# Antibody substitutions against a HypC/HybG/HupF chaperone

The target was a HypC/HybG/HupF family hydrogenase formation chaperone from Bacillota.

Target sequence (residues cited without a prefix): MCVAVPGKVIEVNPADNTCIVEVFGVTRRINTIMVGEVELGEYLIAHTGFAIEKLDLEEAMIRLKLWEEILSYADPGQVS

Starting antibody Fv (heavy chain H: and light chain L:, each numbered sequentially): VH: QVQLQESGPGLVAPSQSLSITCTVSGFSLTEYGVNWVRQPPGKGLEWLGMISMFGSTFYNSALKSRLSISKDNSKSQVFLKMNSLHTDDTARYYCARREGAAFDYWGQGTTLTVSS VL: DIVLTQSPASLSASVGETVTITCRASGNVLNAVAWYQQKQGKSPQLLVYYASRLADGVPSRFSGSGSGTQYSLKINSLQPEDFGSYYCQHGLGLVSTFGGGTKLEIK

Predicted structure:
Amino acid sequence: MCVAVPGKVIEVNPADNTCIVEVFGVTRRINTIMVGEVELGEYLIAHTGFAIEKLDLEEAMIRLKLWEEILSYADPGQVS
Amino acid sequence: QVQLQESGPGLVAPSQSLSITCTVSGFSLTEYGVNWVRQPPGKGLEWLGMISMFGSTFYNSALKSRLSISKDNSKSQVFLKMNSLHTDDTARYYCARREGAAFDYWGQGTTLTVSS
Amino acid sequence: DIVLTQSPASLSASVGETVTITCRASGNVLNAVAWYQQKQGKSPQLLVYYASRLADGVPSRFSGSGSGTQYSLKINSLQPEDFGSYYCQHGLGLVSTFGGGTKLEIK
């Protein structure tokens, strides 16, 4: 099963209905119209540049831990 | 207020092992990763590795065989171990908090000298 | 591993001048680039993160730019307190490397 990667909100632009999320060092601008207002430090799932779901902290951490493991397999020399 | 502080032995003989502790306050090791960075006298910064909030470790590939990073979340401590020291390992060793891709808070560093 | 090539290695400039330091990555780092200032005998301090975002408390005369493999730090209207060493760094995918550094000396 593919698990979507949570993005952490690092900037909020409510006037534009957008935010900036960060995923493993990469930032993306995300439209928030479908989920409403978001807060700094919140975790979102996005598709095609739109946030489609807000995650609670526990669920976000579970998904991020799984993706961190996947990253370790992409470069096994970087993981111990 | 976020603080990191390194402590280590100061002087170590060649072929011995280094153990440095980074003690953090003002944040949880379950919420942020911590990096290790060193700087030989008069030279640039060299990333050694990091331990994530989940306990996964990532290392400088050139040094990986000699490095081990671990932590104790309940003590707010991160540990760097480096084996088989040689004089080229003489440097100031820093720990730094990882925020996304960047290192936003740094300790003052601790000097290690590797000498007979 | 991604190598960061920083240039120039050293540079002298007068107060009031504008300087630019460049950082070239051996592969696309997707704007996961930060810039640090290190004054003699002190720890590095974050200036810029995500290529162009200014860290809190950093004067607006500092700016970062770039994308892909080419990144720059610009210092407008150089002040006496700006001399020291500057480093670029990438943090893509939980690993990192630093550029070789640029020593900025005041004429």

Every structure and outcome described here was computed rather than measured.

## Trial 1: L:G91S

L:Gly91 in CDR-L3 grazed the target's loop at Phe24 and Gly25. Serine was predicted to be neutral, and the starting design remained the current lead. The new side chain made the same marginal contacts, apparently adding little.

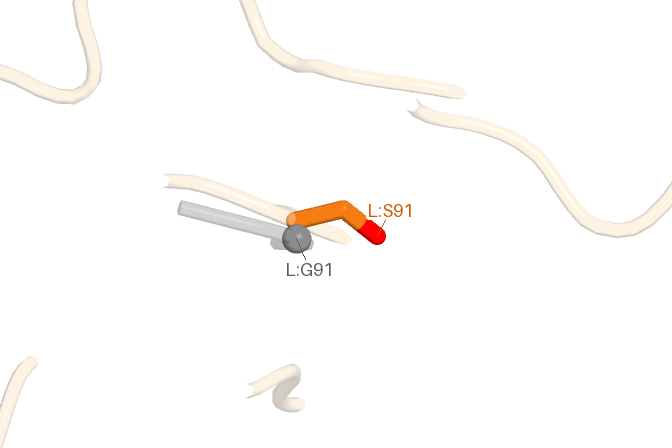
L:G91S, with the old residue in gray and the new in orange; target residues, blue in other close-ups, are too distant to be drawn. Only one of the repeated predictions is pictured each time, with dashes for its possible hydrogen bonds; the text follows the consensus of the predictions, so the two can differ.

## Trial 2: H:F54Y/H:G100H/L:L94V

H:Phe54 in CDR-H2 rested against helical Met61, Leu64 and Lys65. H:Gly100 in CDR-H3 brushed Glu22, while L:Leu94 in CDR-L3 lay against Phe24 and Glu68. The calculation disfavored the combination. No reliable binding geometry emerged, so contacts could not explain the loss.

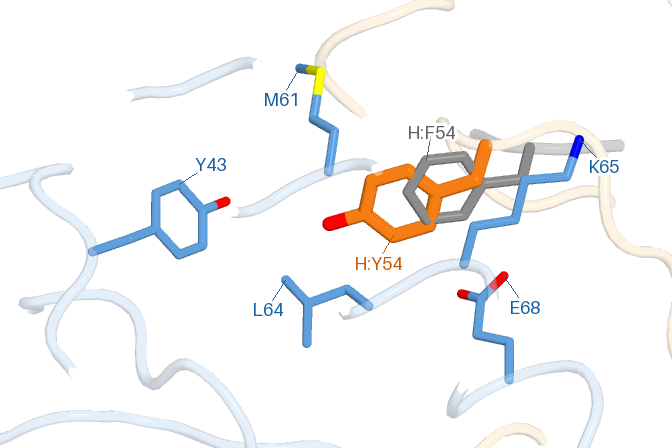
H:F54Y beside target Met61, Leu64, Lys65 and Glu68.

## Trial 3: H:S52D/H:A101T

H:Ser52 in CDR-H2 hydrogen-bonded to Glu68, and H:Ala101 in CDR-H3 sat against Gly25. The pair was predicted to be strongly deleterious, and the antibody could not be placed with confidence. Aspartate may have repelled Glu68, or branched threonine may have crowded Gly25.

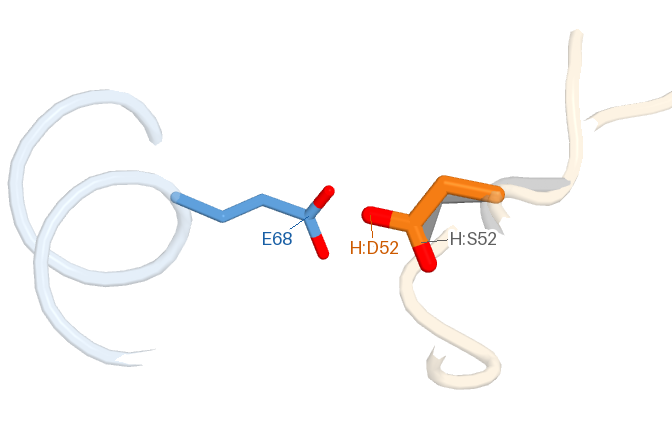
H:S52D near target Glu68, overlaid on the earlier pose.

## Trial 4: H:A101G

This substitution removed the methyl group of H:Ala101, the residue abutting Gly25. It was predicted to be beneficial and gave a new current lead. Glycine only skimmed Gly25, and elsewhere the H:Tyr59 backbone gained a hydrogen bond to Gln78. Less bulk or greater flexibility may have let CDR-H3 accommodate the target loop.

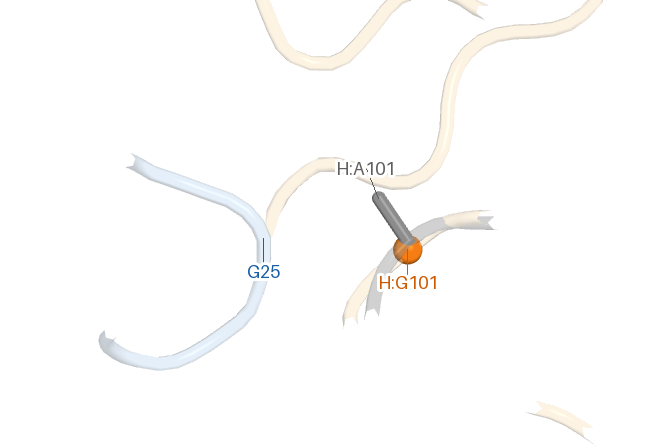
H:A101G next to target Gly25.

## Trial 5: H:S52G/L:L30P

H:Ser52 hydrogen-bonded to Glu68, and L:Leu30 in CDR-L1 leaned on Val26. The calculation favored the pair, and both substitutions were carried forward.

The pose shifted, and the bond to Gln78 disappeared. Proline kept the Val26 contact. Although H:Gly52 scarcely reached Glu68, the backbone of H:Met53, H:Phe54 and H:Gly55 now hydrogen-bonded to it. Consecutive backbone amides can cradle a carboxylate, and removing serine plausibly made room for this arrangement. Proline may also have helped by stiffening CDR-L1.

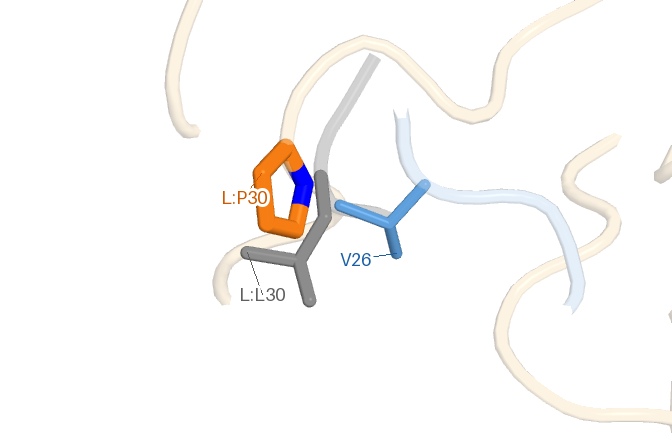
L:L30P beside target Val26.

## Trial 6: H:G52S/H:F58Y/L:P30E

H:Gly52 lay just within reach of Glu68, H:Phe58 in CDR-H2 covered Glu68, Leu71 and Ser72, and L:Pro30 met Val26. The set was predicted to be deleterious.

Serine and tyrosine both hydrogen-bonded to Glu68, and glutamate added a salt bridge to Arg28 while retaining Val26. However, Glu68 lost its bonds to the H:Met53 and H:Phe54 backbone and its packing with H:Phe54, and tyrosine no longer covered Leu71. The new polar contacts apparently did not repay those losses.

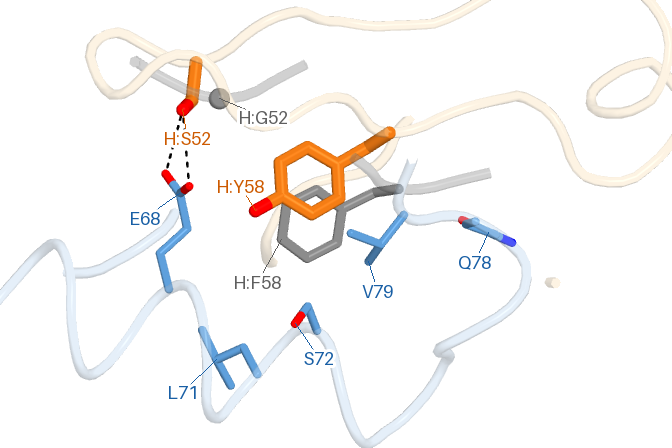
H:F58Y and H:G52S with target Glu68, Leu71 and Ser72.

## Trial 7: H:S56R/H:G101V/L:G93N

H:Ser56 in CDR-H2 hydrogen-bonded to Glu68 through both backbone and side chain. H:Gly101 grazed Gly25, and L:Gly93 in CDR-L3 shared a backbone-to-backbone hydrogen bond with Phe24. The calculation strongly disfavored the variant and yielded no dependable pose. Any of the larger side chains could have obstructed these close approaches.

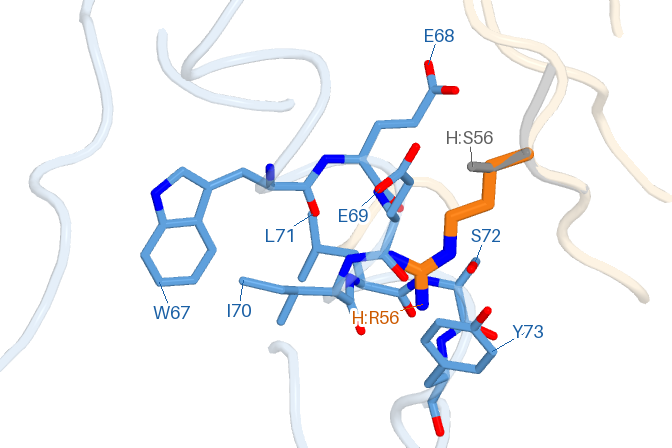
H:S56R overlaid on the earlier pose, near target Glu68, Glu69 and Ser72.

## Trial 8: H:M53Q

H:Met53 in CDR-H2 engaged Glu68 through its backbone. Glutamine was predicted to be neutral, leaving the current lead unchanged. The hydrogen bond persisted, presumably because it did not involve the side chain.

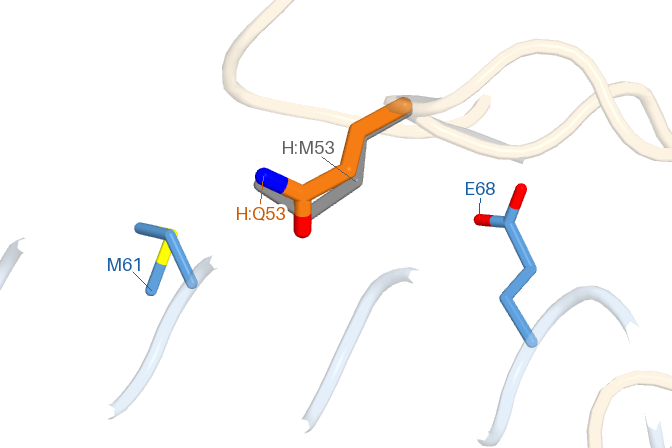
H:M53Q with target Met61 and Glu68.

## Trial 9: H:G52K/L:P30V/L:Y50D

H:Gly52 bordered Glu68, L:Pro30 contacted Val26, and L:Tyr50 in CDR-L2 spanned the strand residues Ile10, Glu22 and Thr27. These substitutions were predicted to be strongly deleterious, and the complex's geometry was uncertain. Lysine may have crowded the Glu68 cradle despite its complementary charge, while aspartate would have replaced an aromatic surface with negative charge near Glu22.

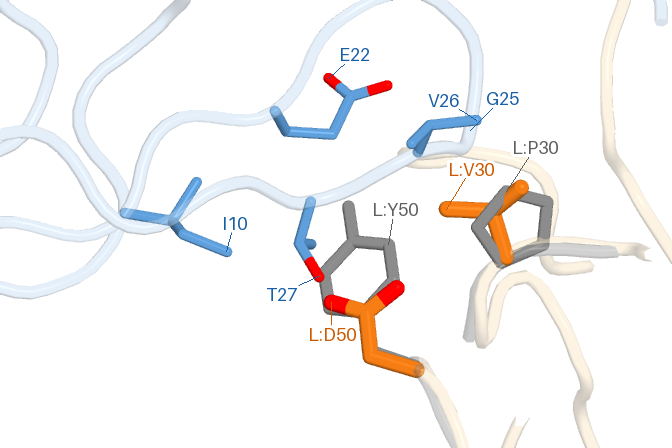
L:Y50D and L:P30V overlaid on the earlier pose, with target Ile10, Glu22, Val26 and Thr27.

## Trial 10: H:F54Y/H:G100R/H:G101R

H:Phe54 lay along Met61, Leu64, Lys65 and Glu68. Both CDR-H3 glycines brushed Gly25, and H:Gly100 also skimmed Glu22. The combination was strongly disfavored by the calculation, with no trustworthy pose. The arginines were perhaps too large to fit beside the target loop. H:F54Y also featured in trial 2, but its own effect remained unresolved.

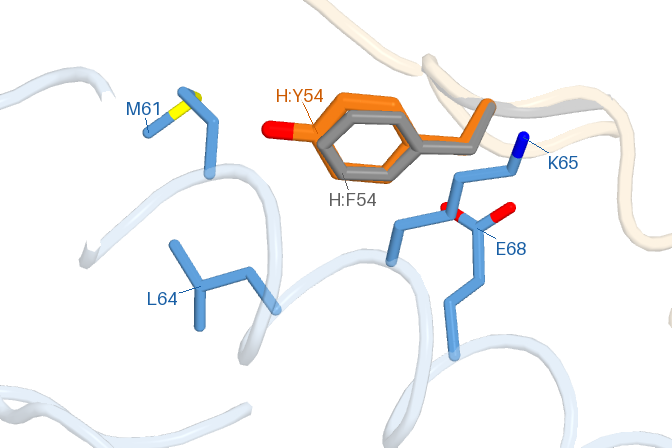
H:F54Y overlaid on the earlier pose, among target Met61, Leu64, Lys65 and Glu68.

## Trial 11: L:G91L

L:Gly91 still made only glancing contact with Phe24 and Gly25. Leucine was predicted to be neutral, and the current lead stood. Like serine, it hardly engaged the loop, suggesting a tolerant position.

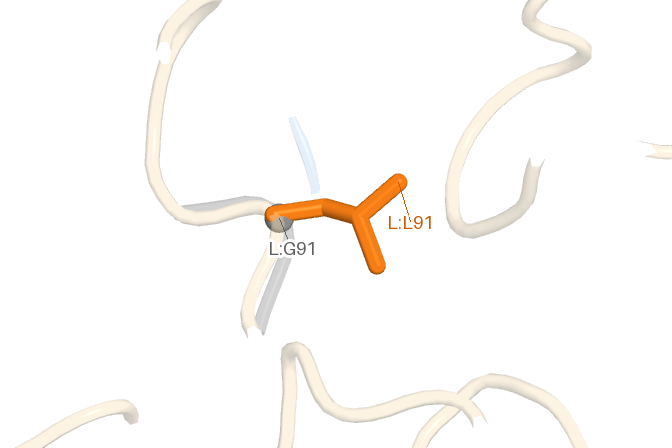
L:G91L, with no target residue near enough to be drawn.

## Trial 12: L:Y50V

L:Tyr50 stretched across Ile10, Glu22 and Thr27. The calculation disfavored valine, which retained only the Thr27 contact. A short, branched side chain probably could not cover the strand surface as the broad ring had.

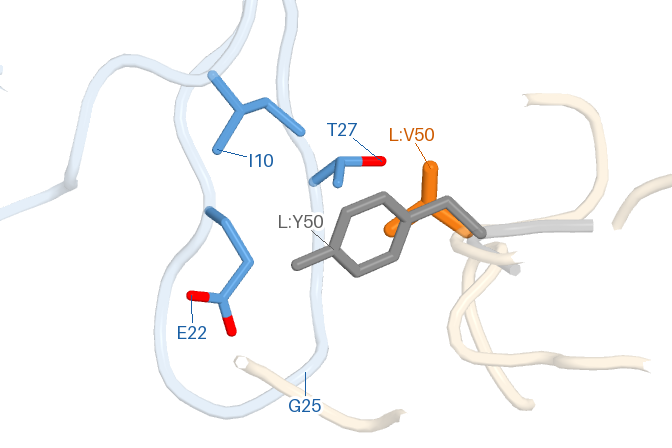
L:Y50V with target Ile10, Glu22, Gly25 and Thr27.

## Trial 13: H:S56N

H:Ser56 nestled against Glu68 and hydrogen-bonded to it. The substitution was predicted to be neutral and was not retained. Asparagine preserved those interactions and also reached Glu69 and Ser72, but the wider footprint seemingly offered no net advantage.

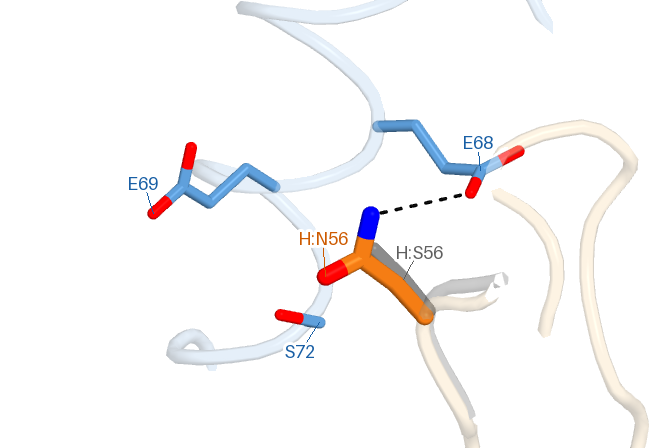
H:S56N beside target Glu68, Glu69 and Ser72.

## Trial 14: H:M53Q/L:G91L/L:L92R

The H:Met53 backbone bonded to Glu68, L:Gly91 grazed Phe24 and Gly25, and L:Leu92 in CDR-L3 rested on Ser80. Predicted to be beneficial, this combination became the current lead.

Glutamine and leucine kept their predecessors' contacts, whereas L:Arg92 settled against Val26. In CDR-L2, L:Arg53 gained packing against Ile10 and a hydrogen bond to its backbone, while L:Leu94 lost its packing with Glu68. Since the other substitutions had been neutral alone, arginine, whose long aliphatic stem can cover valine, was the likeliest contributor. It was not tested separately, however, and the effect may have been cooperative.

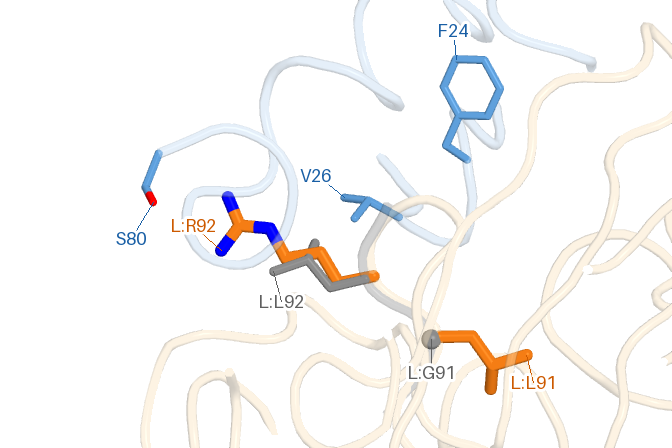
L:L92R and L:G91L with target Phe24, Val26 and Ser80.

## Trial 15: H:G52S/H:Q53M/L:R92L

H:Gly52 adjoined Glu68, the H:Gln53 backbone bonded to it, and L:Arg92 covered Val26. Restoring the starting residues was predicted to be deleterious.

Serine again hydrogen-bonded to Glu68, but the backbone bonds from heavy-chain positions 53 to 56 vanished. Methionine met Met61, L:Leu92 only brushed Phe24 and Val26, and L:Leu94 regained Glu68. As in trial 6, serine appeared to compete with the backbone cradle, although the other reversions may have shared responsibility.

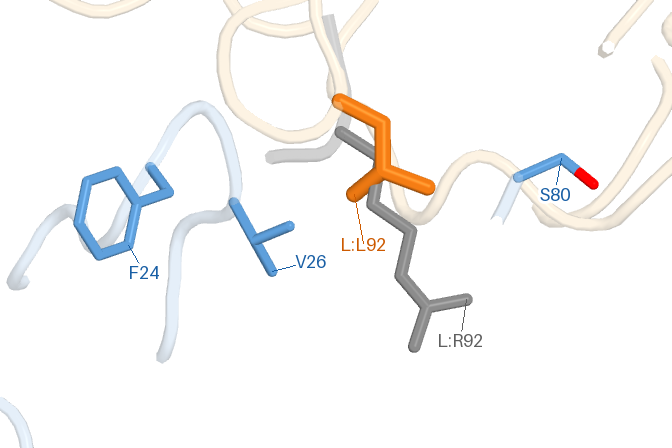
L:R92L with target Phe24, Val26 and Ser80.

## The resulting design

The best design came from trial 14 and carried H:S52G/H:M53Q/H:A101G/L:L30P/L:G91L/L:L92R. The calculation strongly favored it over the start and modelled its interface with confidence.

Final sequence: VH: QVQLQESGPGLVAPSQSLSITCTVSGFSLTEYGVNWVRQPPGKGLEWLGMIGQFGSTFYNSALKSRLSISKDNSKSQVFLKMNSLHTDDTARYYCARREGGAFDYWGQGTTLTVSS VL: DIVLTQSPASLSASVGETVTITCRASGNVPNAVAWYQQKQGKSPQLLVYYASRLADGVPSRFSGSGSGTQYSLKINSLQPEDFGSYYCQHLRGLVSTFGGGTKLEIK

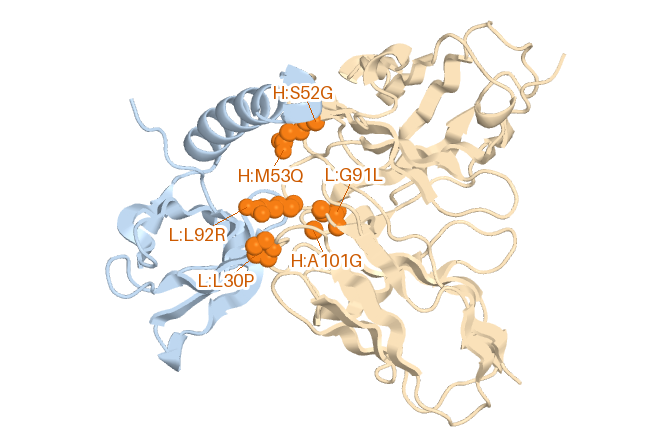
The whole final complex, with the target in pale blue, the binder in pale orange and side chains differing from the start as orange spheres.

## What the predictions favored

At the target's helix, the predictions favored holding Glu68 with the backbone from H:Gln53 to H:Ser56, with H:Gly52 apparently providing room. The aromatic H:Phe54 and H:Phe58 covered the neighboring helical surface, and either serine or asparagine served at H:56.

At the target's loop, the favored design kept H:Gly101 small, paired the L:Gly93 backbone with Phe24, set L:Leu94 against that residue, and surrounded Val26 with L:Pro30, L:Ala32 and L:Arg92. On the strands, it used the broad ring of L:Tyr50 and a salt bridge from L:Arg53 to Glu11. Positions H:53 and L:91 tolerated the alternatives tried.

The predictions argued against shrinking L:Tyr50. Less directly, because those substitutions came in groups, they also argued against bulk at H:101, charge at H:52, and trading the backbone grip on Glu68 for side-chain hydrogen bonds.